Scientist: How does a small protein grip a site that combines an exposed strand edge, needing backbone hydrogen bonds, with greasy helices and a lysine-rich loop? The target is a Nostoc histidine kinase, and the design is a 63-residue minibinder.

Target sequence: MSQEKFINKINISTLLHDVSNAVVNESVVLKQMMDGEYGSTLQEIKTILISLWQTNNQVIQSIERYQSHQSRDRVIGLNPSLINEFDFSDLLNNLYQEYTPKVINRGLRLHYETCTEYPHGTRVKGDAIHLYRMCSNLLQNALSYTETGDIFLRLLNQGDDLVVLIEDTGVGIEPEDLANIFLPFYRGTISSPGSGLGLYIAMMVAYSHGLKLSVDSVVGKGTIFTIKFPYKVNNSYGVDGTIPKKPRLTHALPGRH

Starting binder: SKDEIFEELAEKLKKAFKSEILDTEDLGDRKILYLRFKGRNLRTTIDFTNDKISKIEFQLYKA

Modelled complex:
Amino acid sequence: MSQEKFINKINISTLLHDVSNAVVNESVVLKQMMDGEYGSTLQEIKTILISLWQTNNQVIQSIERYQSHQSRDRVIGLNPSLINEFDFSDLLNNLYQEYTPKVINRGLRLHYETCTEYPHGTRVKGDAIHLYRMCSNLLQNALSYTETGDIFLRLLNQGDDLVVLIEDTGVGIEPEDLANIFLPFYRGTISSPGSGLGLYIAMMVAYSHGLKLSVDSVVGKGTIFTIKFPYKVNNSYGVDGTIPKKPRLTHALPGRH
Amino acid sequence: SKDEIFEELAEKLKKAFKSEILDTEDLGDRKILYLRFKGRNLRTTIDFTNDKISKIEFQLYKA
């Protein structure tokens, strides 16, 4: 067993033990609350509710750290058994719902913006779990670098292509950092939480699905991440969007919307 | 200079992605790096504004 495989086996065993203990302990406390052992009014039980919520968040963070660590040493490839057709607008709506309380808790606003119609619909073929993780990692980046202002999640068309924009009004990315933000374990000059793998994972998921991923950033104005699903000749989005080796100049510089 | 920034970025990506540089293309305010990465071909497009990187784009391509 390699040193890495052995370390990963220990880490998952520790994680499962910690999660199991937390769930069991929360179940005991919940039963005690139902039996009135902490009181019967919201005011009386508020302290134990906060404790349960904090414990739950710690468990969630431990799971997220483990998942990030597992992705560190692997190519994010496509598993054919996990490739399905699904409505990407549902995926983004779920992401919006997940992030709304996180964004509000930071004193920010999260906007979800869509078109009235899509020429080819919003269904894509791919690994929904990894595509969600890609968008989540980009949105988490926006949250980490925005102290005040707004974050925008948009599902748009550009011609026949389906486009996701994740925009923030944050500090922006220095030109010298912009070259490095997709490298694994890179952290910029601005202190932020995380392992430095989120943007690398997002790039790997985009790569494996044949998507176009770009970043535009201006210091003091904010950052825009763009994910483009090219519309294929076979009338589908996702899963292997191949393009010519050298795109034409006019195709490469579309006007801003 | 833009040439120096691009060369430094290309070396960083080569090392960090454990990739092979297949080709480069210089279009002035746009420079393109073609990589062999993870068994596939990756195009990295770098746009410059005022001689500083303003946009980076990654896209899978087929040779």

Colleague: All structures and outcomes here are computed, not measured. Initially, the binder's fourth strand pairs with target L213, V215 and S217, while binder F17, F37 and F58 gather around target M203.

Scientist: In the binder, do K to M at position 38 and A to D at position 63 help or hurt?

Colleague: They help predicted binding, and this mutant becomes the running best. Binder loop residue K38 lay against target M204, whereas methionine only grazes target R72 and D73. The terminal aspartate brushes target K245, and binder Y61 and K62 gain contacts along that loop. A better anchored tail may explain the gain, but neither mutation is isolated.

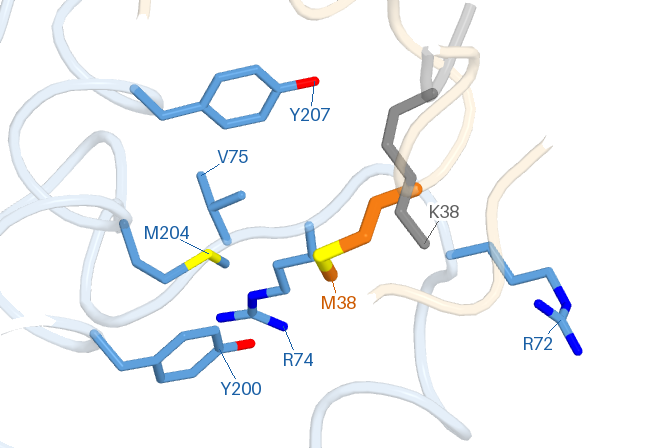
K to M at position 38 near target R72, M204 and Y207, with the old side chain gray, the new orange and target residues blue. Dashes in these pictures mark polar contacts in a single prediction; the discussion ignores those that don't recur across predictions.

Scientist: With I to T at position 56 and F to Y at position 58, does the binder hold on more tightly?

Colleague: Seemingly not; its predicted grip loosens greatly. Both fourth-strand residues keep their backbone pairing, but threonine loses target L178, while tyrosine adds a hydrogen bond to the backbone of target A179. That bond may not repay the cost of putting two hydroxyls in a greasy patch.

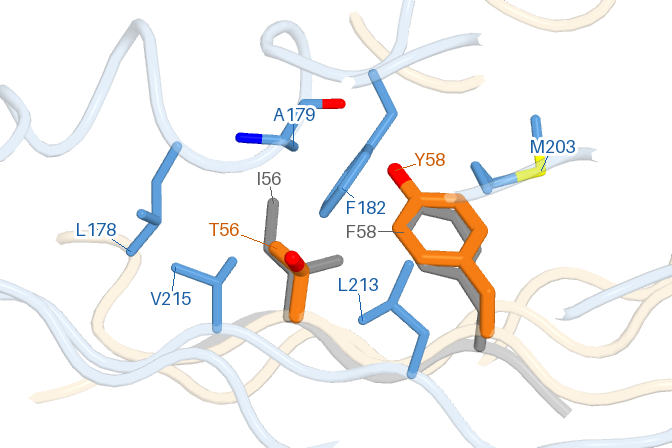
I to T at position 56 and F to Y at position 58, with target L178, A179 and F182.

Scientist: Does the mutant with R to M at position 43 and I to V at position 53 bind less or more avidly than the running best?

Colleague: More avidly, by prediction, so both mutations stay. On the binder's third strand, R43 sat near the like-charged target K212. Methionine plausibly relieves that repulsion, although it makes less contact with target P247. On the fourth strand, valine keeps target L178 and gives up A179.

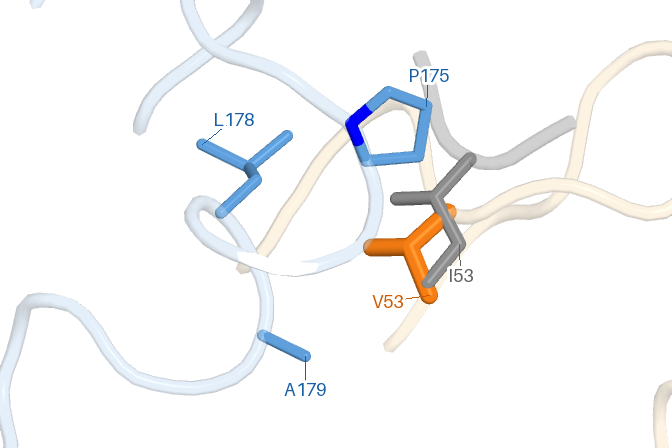
I to V at position 53, with target P175, L178 and A179.

Scientist: How do L to T at position 9 and K to E at position 62 affect the thermodynamic favourability of binding?

Colleague: It is predicted to fall sharply. The first-helix leucine rested on target A179; threonine loses that contact, and the binder shifts. In the tail, glutamate keeps the backbone bonds but packs against target K245 instead of I243. Lost nonpolar contact at either position could be responsible.

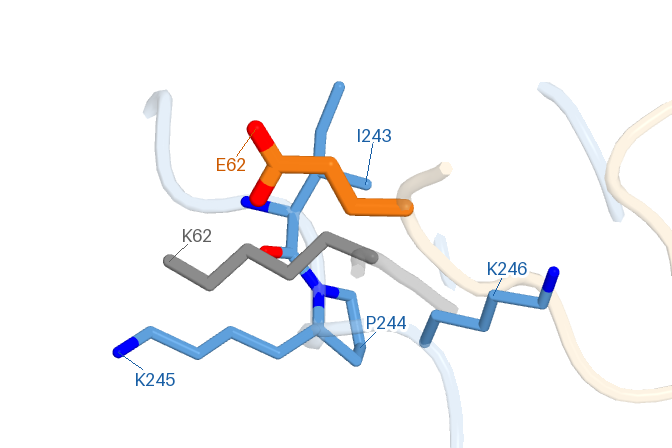
K to E at position 62, with target I243 through K246.

Scientist: How would you categorise K to N at position 55 with E to W at position 57?

Colleague: Strongly affinity-reducing, as modelled. On the binder's fourth strand, K55 lay against target D216, and E57 formed a salt bridge with target K212. The mutant cannot be placed reliably, so lost charge pairing is only a possible cause.

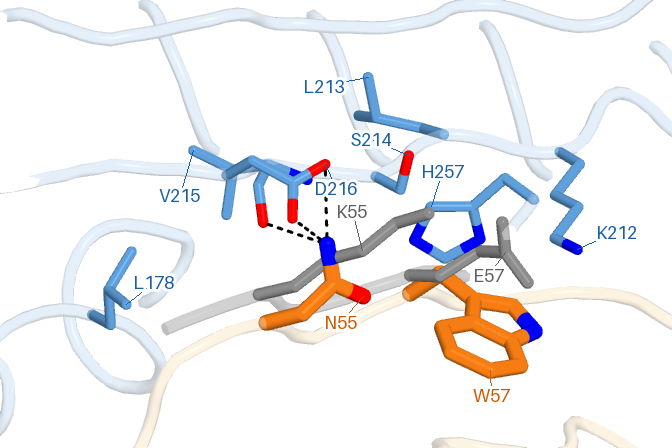
K to N at position 55 and E to W at position 57, with target K212, S214 and D216.

Scientist: Should E to N at position 25 with L to Y at position 42 be avoided?

Colleague: No, the pair boosts predicted binding and joins the running best. The third-strand leucine touched target Y207; the larger tyrosine reaches M203 too. The first-strand asparagine settles against target L249, which glutamate only skimmed. Target Y207 also hydrogen-bonds to the binder's backbone at M38 instead of R40. Fuller packing may be the benefit.

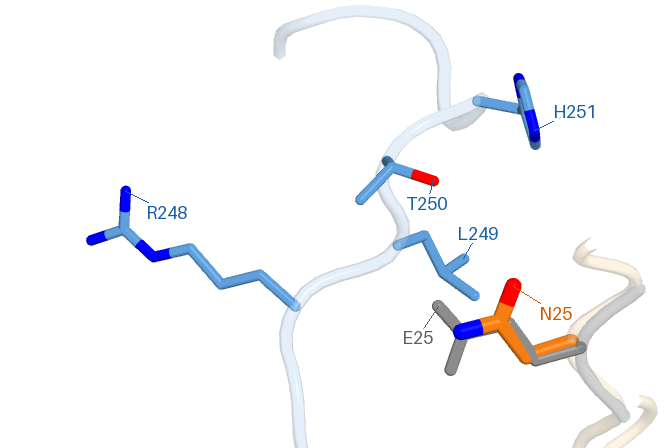
E to N at position 25, with target R248 and L249.

Scientist: Do S to N at position 1 and N to E at position 25 help or hurt?

Colleague: They hurt predicted binding badly. Binder position 1 has no lasting contact either way, and position 25 still meets target L249. Elsewhere, binder F37 and M38 lose their backbone bonds to target Y207, which the mutated residues' own contacts do not explain.

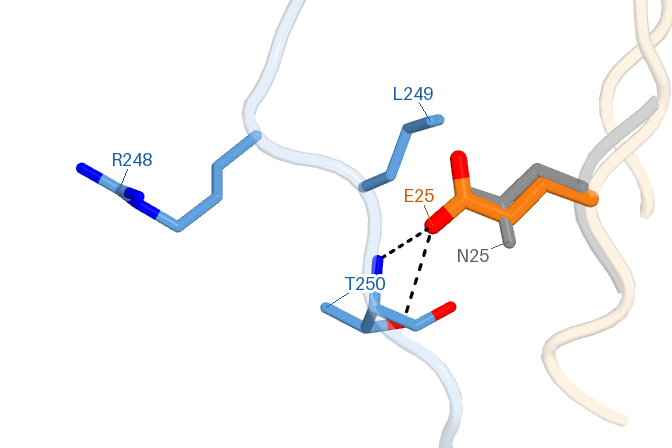
N to E at position 25, with target R248, L249 and T250.

Scientist: Does N to E at position 25 with R to K at position 36 tighten the hold?

Colleague: Seemingly not; the computed grip stays similar, and the running best stands. Glutamate retains target L249, and neither residue at second-strand position 36 steadily touches the target. So glutamate at 25 can be tolerated, at least in this pairing.

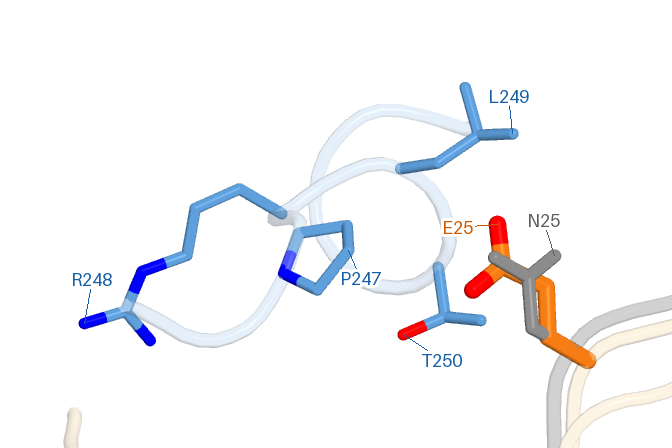
N to E at position 25, with target P247 through T250.

Scientist: With K to G at position 18 and T to V at position 49, is binding less or more avid?

Colleague: Less avid, the predictions say. Neither the loop position, 18, nor the strand position, 49, has a stable target contact before or after. Yet binder L9 loses target A179, and binder Y42 loses target M203. An indirect effect, perhaps from glycine's flexibility, is possible.

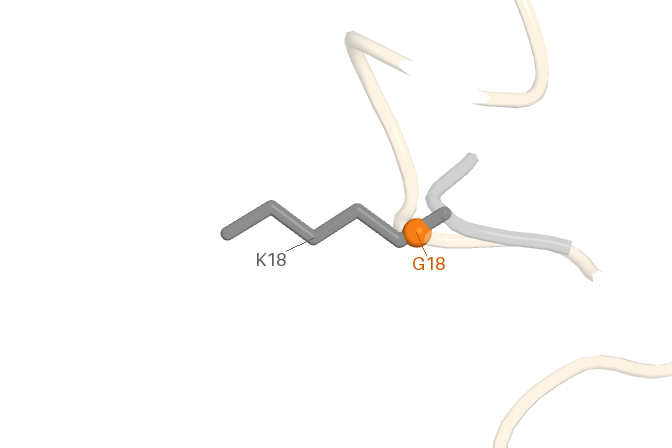
K to G at position 18, with no target residue near enough to draw.

Scientist: What happens to the favourability of binding with V to W at position 53 and E to W at position 57?

Colleague: It drops steeply in the prediction. Valine sat against target L178, and glutamate paired with target K212. No dependable arrangement emerges with two bulky rings on the fourth strand. Both mutants with tryptophan at 57 behave this way, which casts suspicion on it without isolating it.

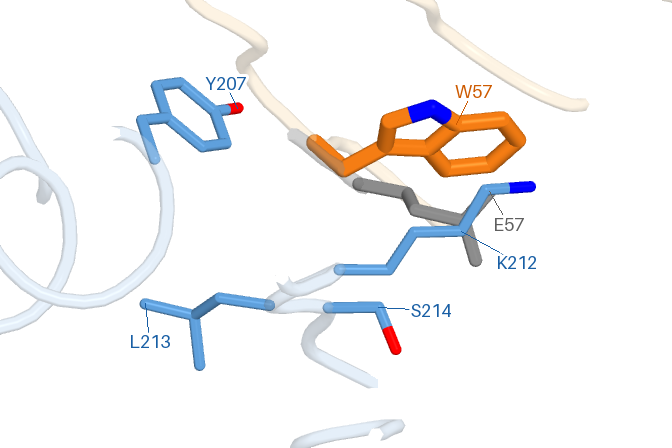
E to W at position 57, with target Y207, K212 and S214.

Scientist: Is K to G at position 18 with N to E at position 25 affinity-enhancing, reducing or neutral?

Colleague: Affinity-reducing, by a large computed margin. Glycine gains a backbone hydrogen bond to target Q3, and glutamate keeps target L249. However, binder M38 loses its bond to target Y207, and binder Y42 leaves target M203. Both losses also occur in the other mutant with glycine at 18, suggesting a distant effect.

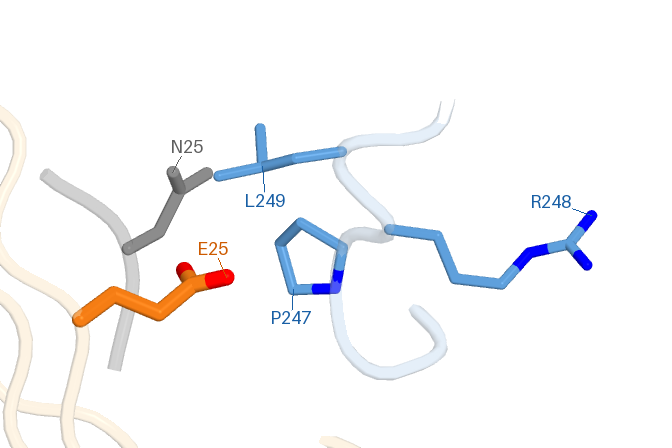
N to E at position 25, with target P247, R248 and L249.

Scientist: Should a designer avoid F to M at position 37 with R to K at position 40?

Colleague: Yes, expected binding drops heavily. On the second strand, methionine still touches target M204 and Y207 but loses the backbone bond to Y207. On the third, lysine lacks arginine's contact with that ring. The flat groups of phenylalanine and arginine may fit here better than flexible chains alone.

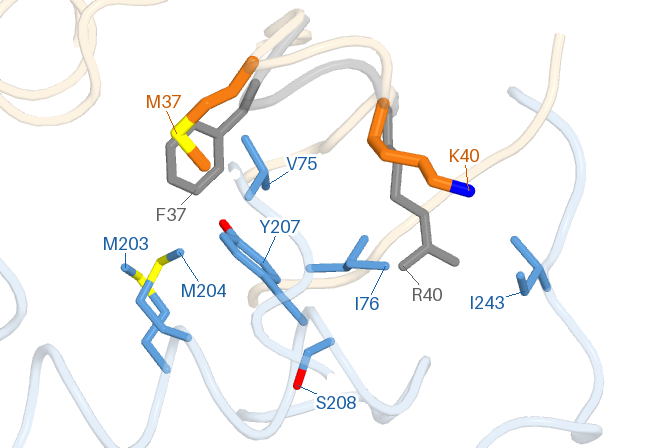
F to M at position 37 and R to K at position 40, with target M204 and Y207.

Scientist: Do K to S at position 12 and S to Y at position 54 help or hurt?

Colleague: They hurt modelled binding. In the first helix, serine keeps target L183 but loses lysine's hydrogen bond to target N180, probably for lack of reach. Tyrosine preserves the strand pairing with target S217 and adds contacts to target L253 and G255, evidently without compensating.

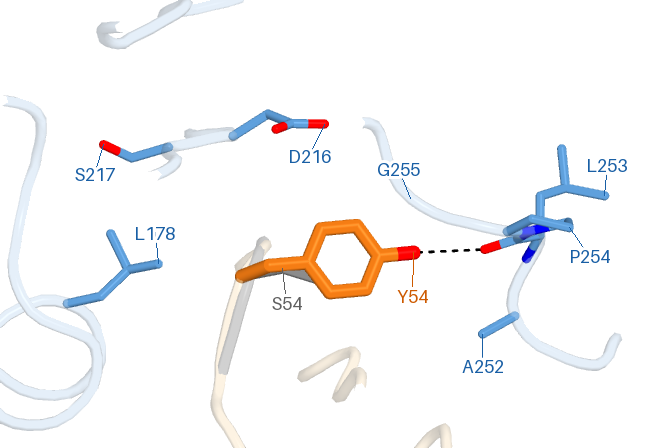
S to Y at position 54, with target S217, L253 and G255.

Scientist: Does the mutant with N to E at position 25 and Y to F at position 42 hold on more tightly?

Colleague: Seemingly not; its modelled grip is far looser. Glutamate still meets target L249, and phenylalanine still covers target M203 and Y207, but binder M38 loses its bond to target Y207. The hydroxyl of binder Y42 may matter, though no contact shows how.

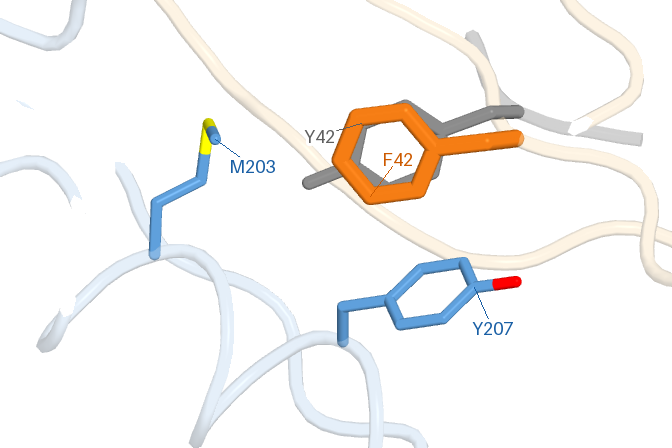
Y to F at position 42, with target M203 and Y207.

Scientist: And is binding less or more avid with R to L at position 40 and Y to F at position 42?

Colleague: Far less avid, as computed. Both third-strand residues previously leaned on target Y207. Removing their polar groups may unsettle that cluster, but the mutant's placement is too uncertain to assign new contacts.

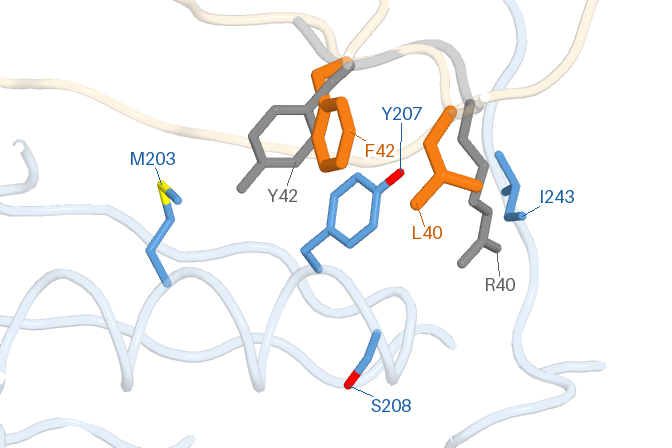
R to L at position 40 and Y to F at position 42, overlaid on the earlier design's pose, with target M203 and Y207.

Scientist: How does binding favourability respond to L to T at position 9 and M to G at position 38?

Colleague: It is expected to go down greatly. Threonine keeps target A179 this time. Binder M38 had come to rest on target I76 and Y207; glycine only brushes I76, and its neighbours lose contacts with target Y207 and M203. That suggests methionine supports the loop, although threonine may contribute to the loss.

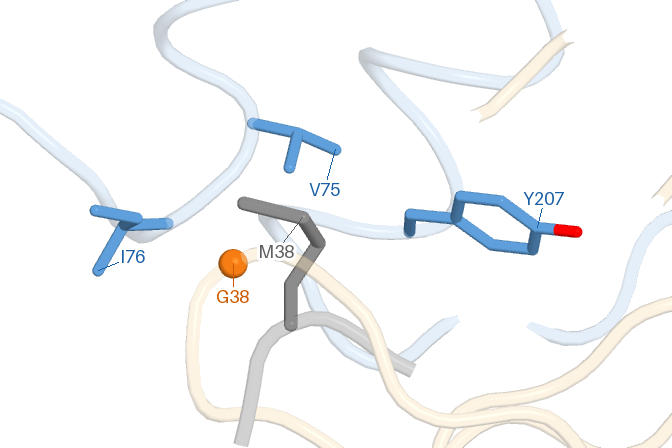
M to G at position 38, with target V75, I76 and Y207.

Scientist: Which category fits Y to F at position 42 with K to E at position 62?

Colleague: Strongly affinity-reducing, by prediction. Phenylalanine keeps target Y207 but loses M203. The tail glutamate retains its backbone bonds and target I243, but loses K245. Opposite charge near the target's lysines is apparently no guarantee of a gain, though the two mutations cannot be separated.

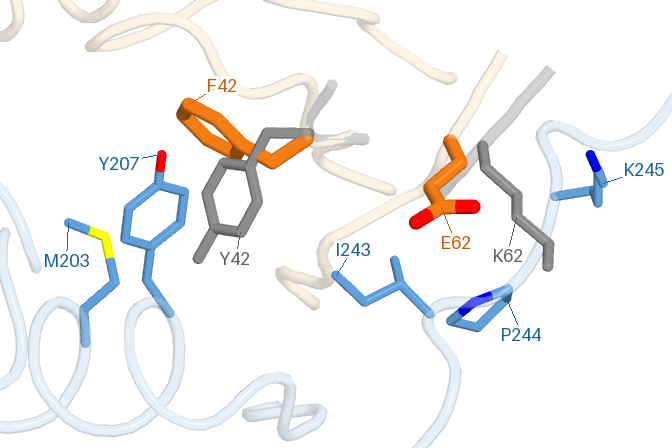
Y to F at position 42 and K to E at position 62, with target M203, Y207, I243 and K245.

Scientist: Which design is best overall?

Colleague: The one combining K to M at position 38, A to D at 63, R to M at 43, I to V at 53, E to N at 25 and L to Y at 42. Its predicted binding is far better than at the start, and its interface is confidently modelled.

Final binder: SKDEIFEELAEKLKKAFKSEILDTNDLGDRKILYLRFMGRNYMTTIDFTNDKVSKIEFQLYKD

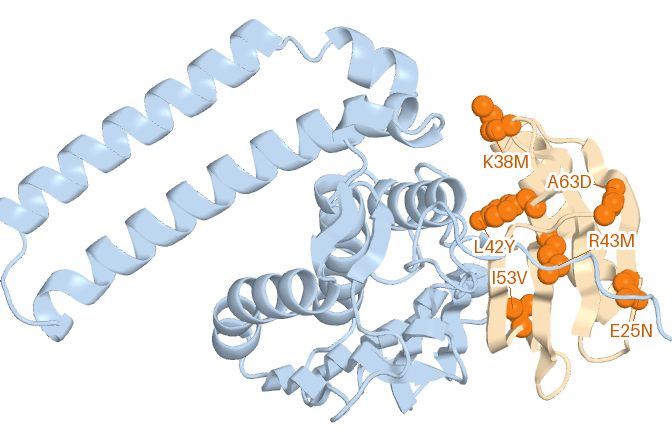
The final complex, with the target pale blue, the binder pale orange and side chains that differ from the start as orange spheres.

Scientist: So what does this target want from a binder?

Colleague: The predictions favour a paired edge strand, with nonpolar binder I56 and F58 against the helices and acidic E57 beside target K212. Nearby, binder position 43 seems better uncharged. Around target Y207, they favour the binder's aromatic F37 and Y42 with long M38 and R40. At the margins, binder L9 supplies nonpolar packing, K12 reaches target N180, and K62 fastens the tail to the target's loop.

They disfavour mutants that put hydroxyls at binder positions 56 and 58, tryptophan at 57, phenylalanine at 42, threonine at 9, glutamate at 62, or glycine at 18 or 38. Since the mutations came in pairs, each single-position preference remains an inference.